The starting design is a nanobody modelled against a bacterial phosphoribosylglycinamide formyltransferase, possibly a single domain of it.

Target sequence: MIFLMEREIKLETDNLASQIKYLAALDGFTVTKVKEKVNKKYQKTDSNRNLSNKFRNKTLRVSELVELLDILDYDIYIHKR

Starting nanobody: QVQLQESGGGLVQAGGSLRLSCAASGRSITDFLMGWYRQAPGKEREFVATIALEDVTIYADSVKGRFTISRDNAKNTVYLQMNSLKPEDTAVYYCAALDLAGLPDLDDSEPPFDYWGQGTQVTVSS

The predicted pose of the binder on its target:
Amino acid sequence: MIFLMEREIKLETDNLASQIKYLAALDGFTVTKVKEKVNKKYQKTDSNRNLSNKFRNKTLRVSELVELLDILDYDIYIHKR
Amino acid sequence: QVQLQESGGGLVQAGGSLRLSCAASGRSITDFLMGWYRQAPGKEREFVATIALEDVTIYADSVKGRFTISRDNAKNTVYLQMNSLKPEDTAVYYCAALDLAGLPDLDDSEPPFDYWGQGTQVTVSS
Repeated sequence: MIFLMEREIKLETDNLASQIKYLAALDGFTVTKVKEKVNKKYQKTDSNRNLSNKFRNKTLRVSELVELLDILDYDIYIHKR
Repeated sequence: QVQLQESGGGLVQAGGSLRLSCAASGRSITDFLMGWYRQAPGKEREFVATIALEDVTIYADSVKGRFTISRDNAKNTVYLQMNSLKPEDTAVYYCAALDLAGLPDLDDSEPPFDYWGQGTQVTVSS
């Protein structure tokens, strides 16, 4: 089960695409719509197909993840166990 | 497979209140991200609210402070309490569910929900 607390979500390598889809859907967006907003805010032109391939191939850059989560009003924190 | 049935719509004067219900059958609403959408004539379906398992709620800006989504897991039912209604809230209201189990790779479908009710009409007169 994905941990949906207002403060912390544990990101998972094998489930990242589903986690981002779920967070977008909470706001009523598809991931495609979120990527469109990223492109507008960050002056990017790359396609939504590239994003889908990056999730499938696990090649998404950390900077790209931060941008997607920024559109959804999330920050990333590192927690030492 | 989940079936969703909305109820509680009707005619109300501006400033009034209505409570919509969405009864689910076939599966537990705890298996889903649940939400409400609405559609006015000639317009696209518009996001209204979602509720997650931990009762995290998200609202469209146009309804914040006036609408409240909630659920009762024992009755397998989701609610939308609508207060301070405006003529602009006139629409068919739809209950929606997104299956949380086994989410696939990205789905570009809009809206991002898999299961829908038949809708209930809300009409707000001036």

Numbering runs sequentially along each chain and follows no antibody scheme. The binder sits along a target helix, with L33 of CDR1, T50 and I58 of CDR2, and L100 and L103 of CDR3 covering target S18, Y22, A25, L26 and D27. Framework F47 and the CDR3 residues E110 and P112 meet the adjoining target loop, G28 to T30, while binder L106 reaches target V31, S52 and F55.

Every structure and outcome here reflects how a prediction model sees the interface, not a laboratory measurement. Each mutant is compared with its parent, the best design so far.

Problem: How does P to A at position 112, in CDR3, fare?

Solution: It underperforms in silico and is dropped. The proline rests against target A25, G28, F29 and T30, whereas the mutant cannot be placed with confidence. The ring probably both fills this site and stiffens CDR3.

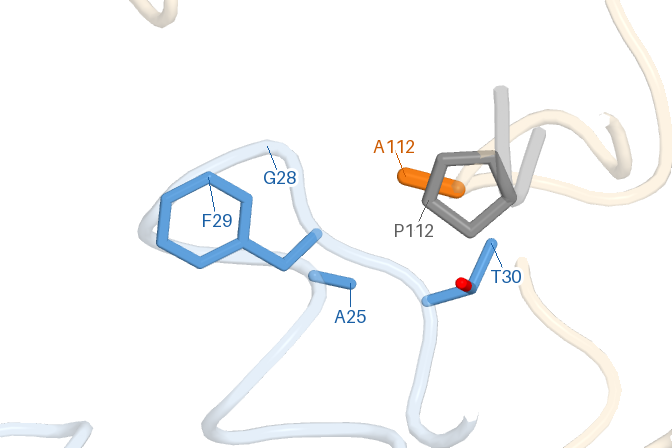
P to A at position 112 near target A25, G28, F29 and T30, with the old side chain gray, the new one orange and the target's residues blue. In every panel, a dashed line is a polar contact in that particular model; the discussion ignores those that don't recur across predictions.

Problem: What follows from A to G at position 52, in CDR2?

Solution: This mutant is superior by the score and becomes the parent. Both residues only graze the target, but neighbouring binder L53 now lies against target Y22 and makes a backbone hydrogen bond to it. Removing the methyl group may let CDR2 settle closer.

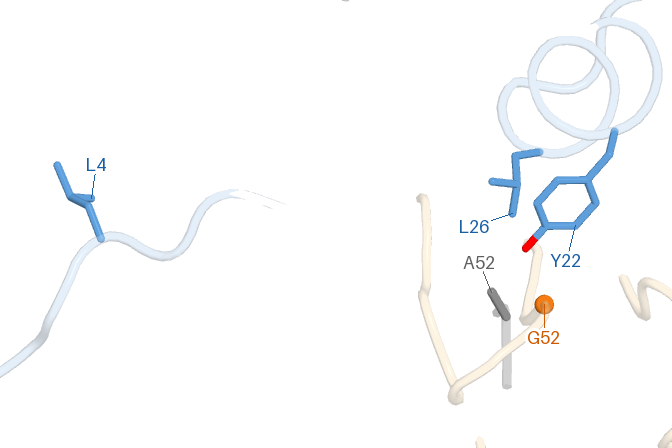
A to G at position 52, near target L4, Y22 and L26.

Problem: What about L to V at position 33, in CDR1, with E to R at position 110, in CDR3?

Solution: The pair is far inferior by the score and is discarded. In the parent, L33 touches target Y22, A25 and L26, and E110 hydrogen-bonds to target T30. The mutant has no reliable pose. The shorter hydrophobic side chain, the charge reversal or both could be responsible.

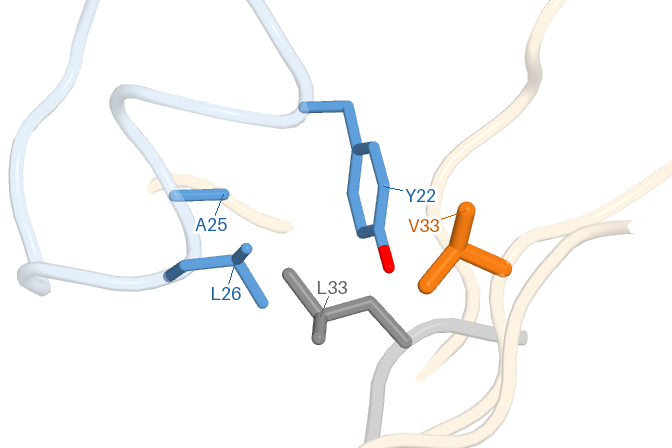
L to V at position 33, near target Y22, A25 and L26.

Problem: How does CDR2 take L to Y at position 53 with V to L at position 56?

Solution: The mutant underperforms in silico, so the parent stays. Y53 still touches target Y22 but lacks the backbone hydrogen bond, and L56 remains against target R7. The pose shifts: CDR3 gains backbone hydrogen bonds to target S18 and K21, while binder F47 leaves target D27 and G28 and binder T50 loses its bond to the target L26 backbone. Extra bulk may displace CDR2.

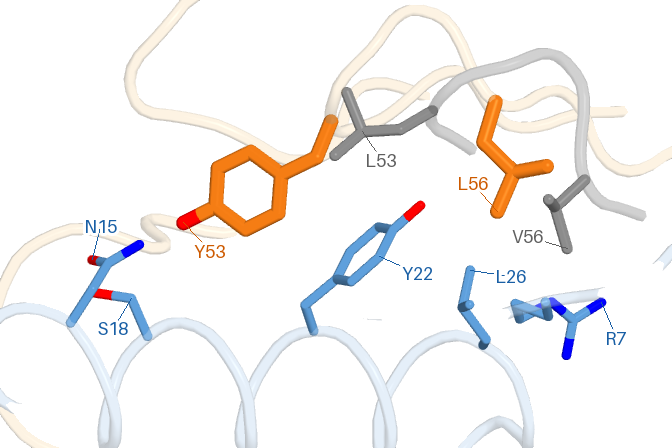
L to Y at position 53 and V to L at position 56, near target R7, N15, S18, Y22 and L26.

Problem: What if V to L at position 56 comes with E to D at position 110?

Solution: This too is inferior by the score and is set aside. L56 touches target Y22 as well as R7, but the shorter D110 loses target T30. The pose shifts again, adding CDR3 contacts and losing the same F47 and T50 interactions. The shared L56 is a plausible cause, though it is never tested alone.

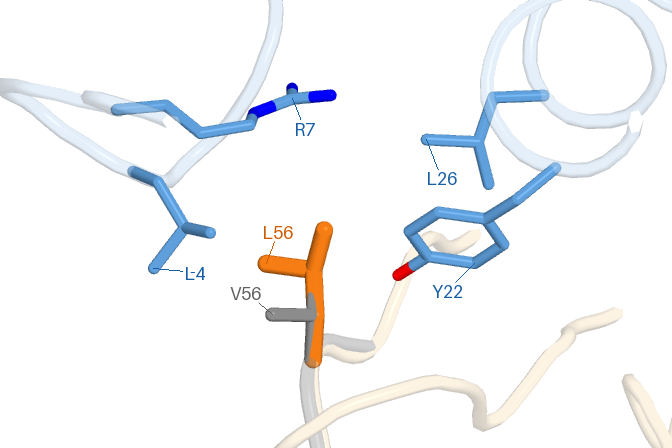
V to L at position 56, with the old binder laid onto the new pose, near target L4, R7, Y22 and L26.

Problem: What does D to W at position 105, in CDR3, do?

Solution: It roughly ties with the parent and is not kept. D105 makes a backbone hydrogen bond to target K21. Tryptophan instead covers target A17, V31, S52 and F55 and hydrogen-bonds to S52. Binder L106 loses its contacts with that patch, so one hydrophobic group seems simply to replace another.

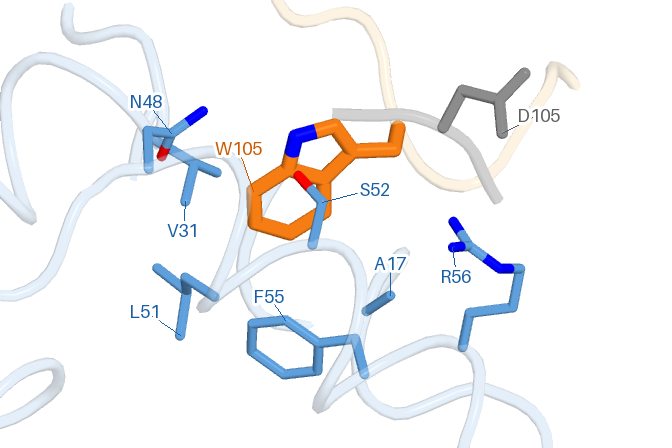
D to W at position 105, near target residues including A17, V31, S52 and F55.

Problem: How does I to R at position 58, in CDR2, compare?

Solution: It outperforms the parent in silico and is carried forward. Isoleucine lies against target L26 and D27. Arginine keeps the L26 contact, forms a salt bridge with D27 and hydrogen-bonds to target Y74. Its long stem and charged tip appear to suit a hydrophobic spot bordered by an acid.

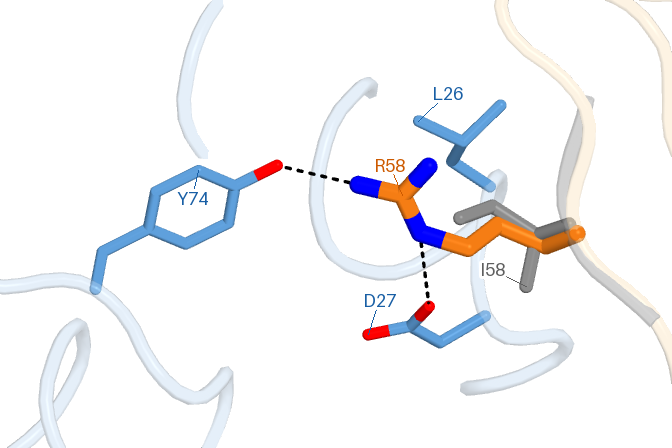
I to R at position 58, near target L26, D27 and Y74.

Problem: What comes of D to E at position 108, in CDR3?

Solution: The score hardly moves, and the parent stays. Aspartate's salt bridge with target K21 gives way to glutamate's contacts with target T30 and V31, including a hydrogen bond to the V31 backbone. The exchange looks about even.

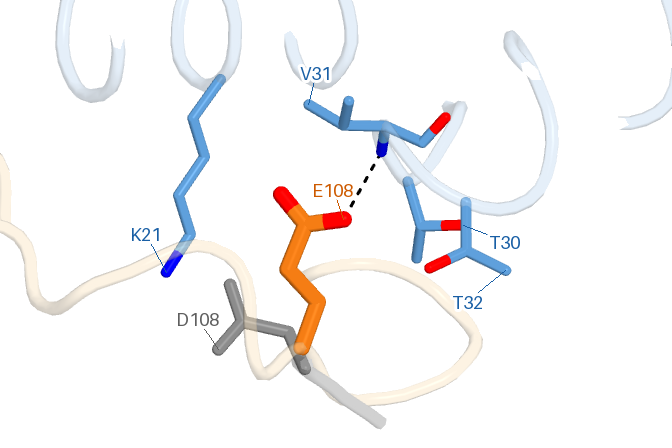
D to E at position 108, near target K21, T30, V31 and T32.

Problem: What happens with L to W at position 33, in CDR1, and D to L at position 107, in CDR3?

Solution: The mutant underperforms by a wide margin in silico and is discarded. The parent has L33 on the target helix and D107 hydrogen-bonded to target N48, but no dependable pose emerges for the mutant. Both mutants that alter L33 fare very poorly, suggesting a tight size requirement, though each carries a second change.

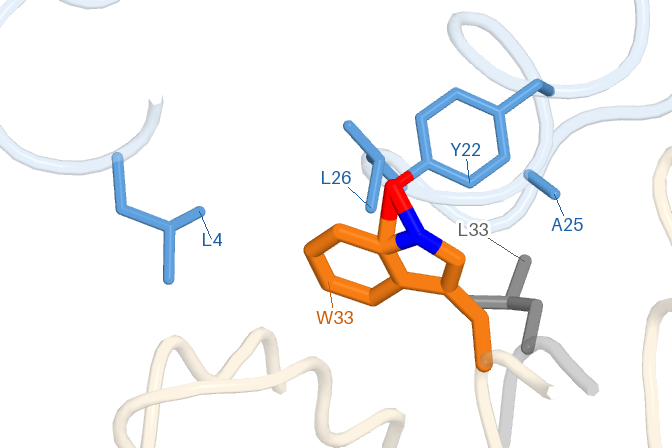
L to W at position 33, near target L4, Y22, A25 and L26.

Problem: How does L to K at position 103, in CDR3, fare?

Solution: It is about level with the parent, which stays. Leucine leans on target K21, whereas lysine finds no lasting partner, and binder D105 loses its backbone hydrogen bond to K21. The contacts do not explain why these losses cost so little.

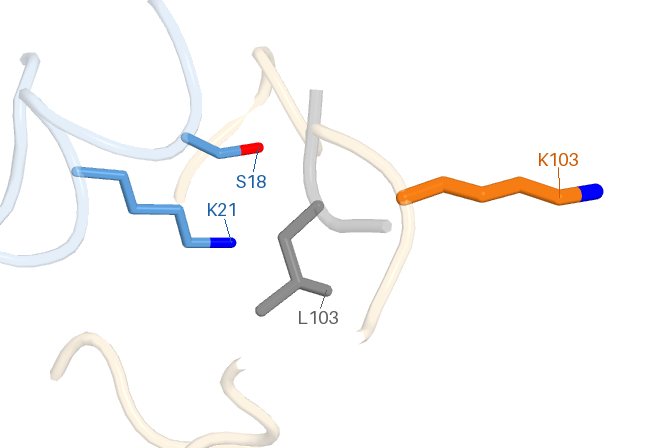
L to K at position 103, near target S18 and K21.

Problem: And D to A at position 105?

Solution: The result is essentially unchanged, and aspartate is retained. Alanine loses the backbone hydrogen bond to target K21 and makes no stable contact. Together with the tryptophan mutant, this suggests a tolerant position.

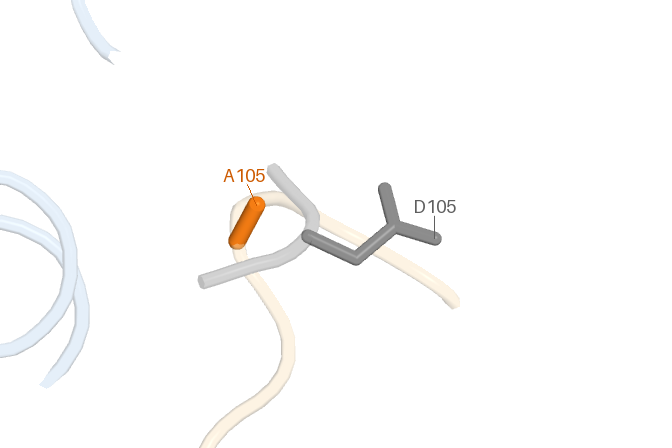
D to A at position 105, with no target residue close enough to draw.

Problem: What results from L to Y at position 100 with P to Y at position 111, both in CDR3?

Solution: The pair is superior by the score, and both changes are kept. Position 100 still lies against target Y22, and position 111 still only brushes target T30. Elsewhere, binder Y37 gains a hydrogen bond to the target G28 backbone, binder G102 a backbone hydrogen bond to target K21, and binder L103 a contact with Y22, while binder E110 releases T30. The benefit may come from resettling CDR3, and neither change can be credited alone.

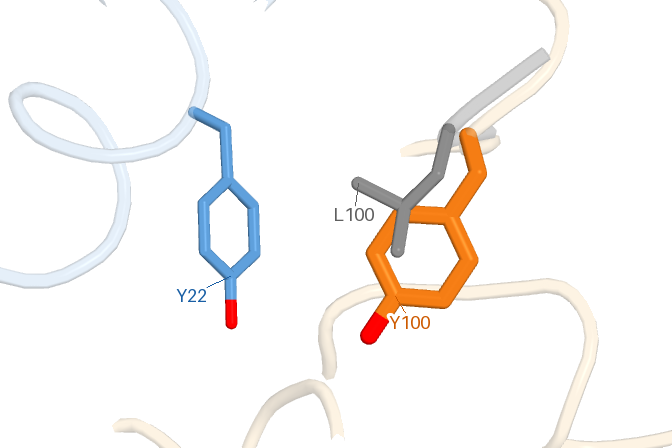
L to Y at position 100, near target Y22.

Problem: What does L to T at position 53, in CDR2, do?

Solution: It underperforms in silico, so leucine stays. Threonine keeps the backbone hydrogen bond to target Y22 but trades leucine's packing for a further hydrogen bond. Binder G102 and L103 lose contacts with the target helix, while binder V56, L98 and P104 gain others. A polar contact apparently cannot replace leucine's fit against the ring.

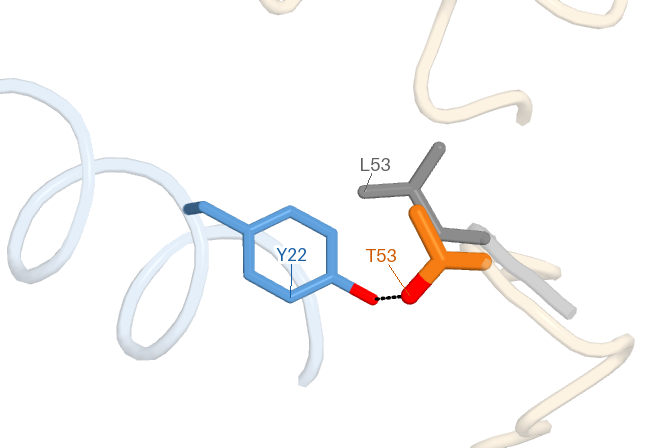
L to T at position 53, near target Y22.

Problem: How do R to K at position 58, in CDR2, and D to H at position 108, in CDR3, fare together?

Solution: They are inferior by the score, and neither is kept. Lysine preserves the contact with target L26 and the salt bridge with D27, but loses the hydrogen bond to Y74. Position 108 goes from grazing target T32 to no persistent contact. The lost bond is a likely cause, though it is not isolated.

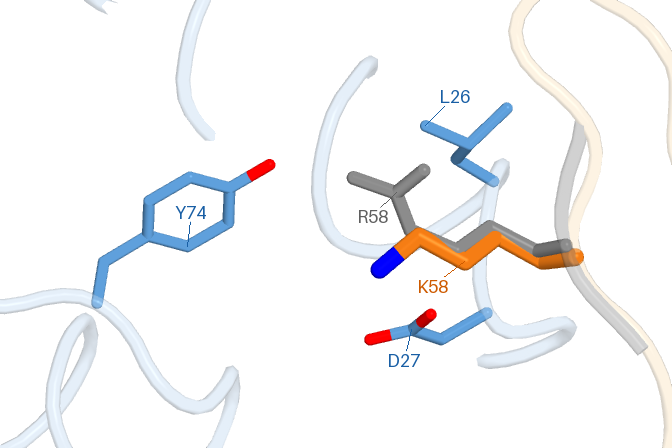
R to K at position 58, near target L26, D27 and Y74.

Problem: What about P to Y at position 112, in CDR3?

Solution: The parent outperforms it in silico and stays. Tyrosine keeps target A25 and T30, adds K21 and V31 and hydrogen-bonds to the V31 backbone, but leaves G28 and F29. Despite gains elsewhere, binder Y37, G102 and D105 lose their hydrogen bonds. With a smaller and a larger residue both falling short, proline's shape seems to matter.

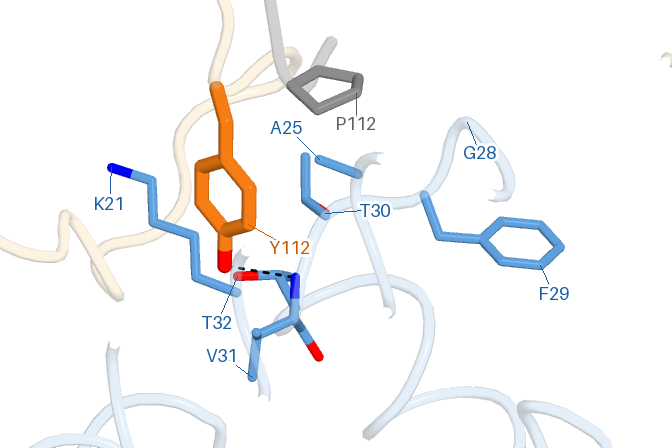
P to Y at position 112, near target K21, A25 and G28 through T32.

Problem: How does S to H at position 109, in CDR3, compare?

Solution: It performs much like the parent and is not adopted. Either residue only skims target T30, and a new contact between binder D108 and target T32 brings no evident benefit.

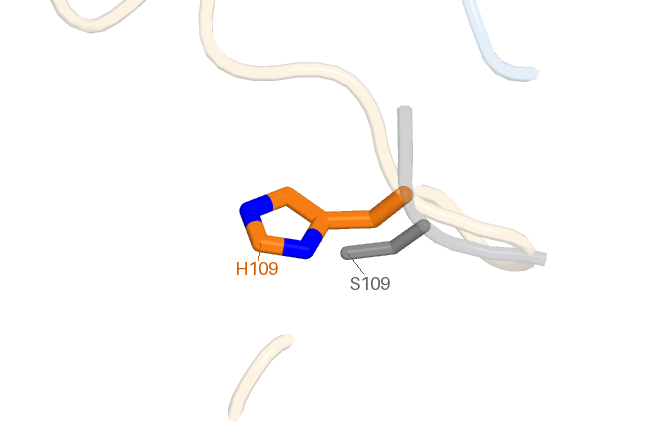
S to H at position 109, with no target residue close enough to draw.

Problem: What follows from Y to D at position 100, in CDR3?

Solution: The mutant is inferior by the score and is dropped. Tyrosine rests on target Y22, which aspartate scarcely reaches. Binder G102 loses its bond to target K21 and binder L103 leaves K21 and Y22, although binder L106 gains target V31. A small charged group probably cannot hold this stretch against the helix.

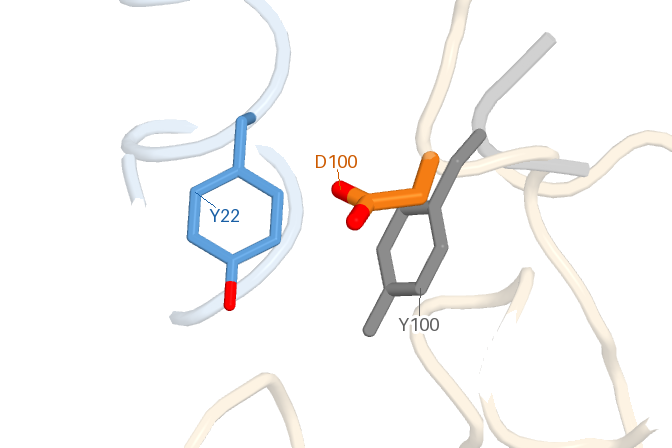
Y to D at position 100, near target Y22.

The best design overall carries A to G at position 52, I to R at position 58, L to Y at position 100 and P to Y at position 111. It far outperforms the start in silico, and its interface is predicted with confidence.

Final nanobody: QVQLQESGGGLVQAGGSLRLSCAASGRSITDFLMGWYRQAPGKEREFVATIGLEDVTRYADSVKGRFTISRDNAKNTVYLQMNSLKPEDTAVYYCAALDYAGLPDLDDSEYPFDYWGQGTQVTVSS

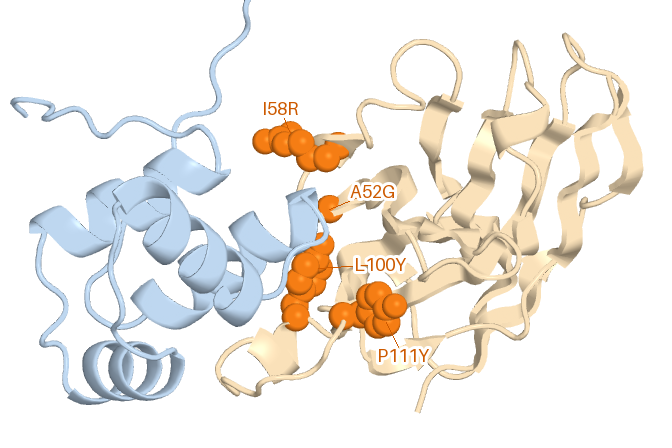
The final complex, with the target pale blue, the binder pale orange and the side chains that differ from the start as orange spheres.

The predictions favor a binder that covers the target helix around Y22, A25 and L26 with well-fitted hydrophobic side chains: leucine at positions 33 and 53, and a large residue such as tyrosine at position 100, whose gain comes jointly with tyrosine at position 111. Glycine at position 52 appears to help binder L53 make its contact. Position 58 does best with arginine, which engages both target D27 and Y74, and position 112 with proline against the target loop. Binder Y37, F47 and T50 support this core in the model, and L106 covers target A17, S52 and F55, though none of these is varied.

The predictions disfavor replacing P112 or putting small polar residues against target Y22. On the evidence of paired changes only, they also argue against resizing L33, enlarging V56 or altering E110. The single changes tried at binder positions 103, 105, 108 and 109 make little difference, so a new contact does not by itself imply stronger predicted binding.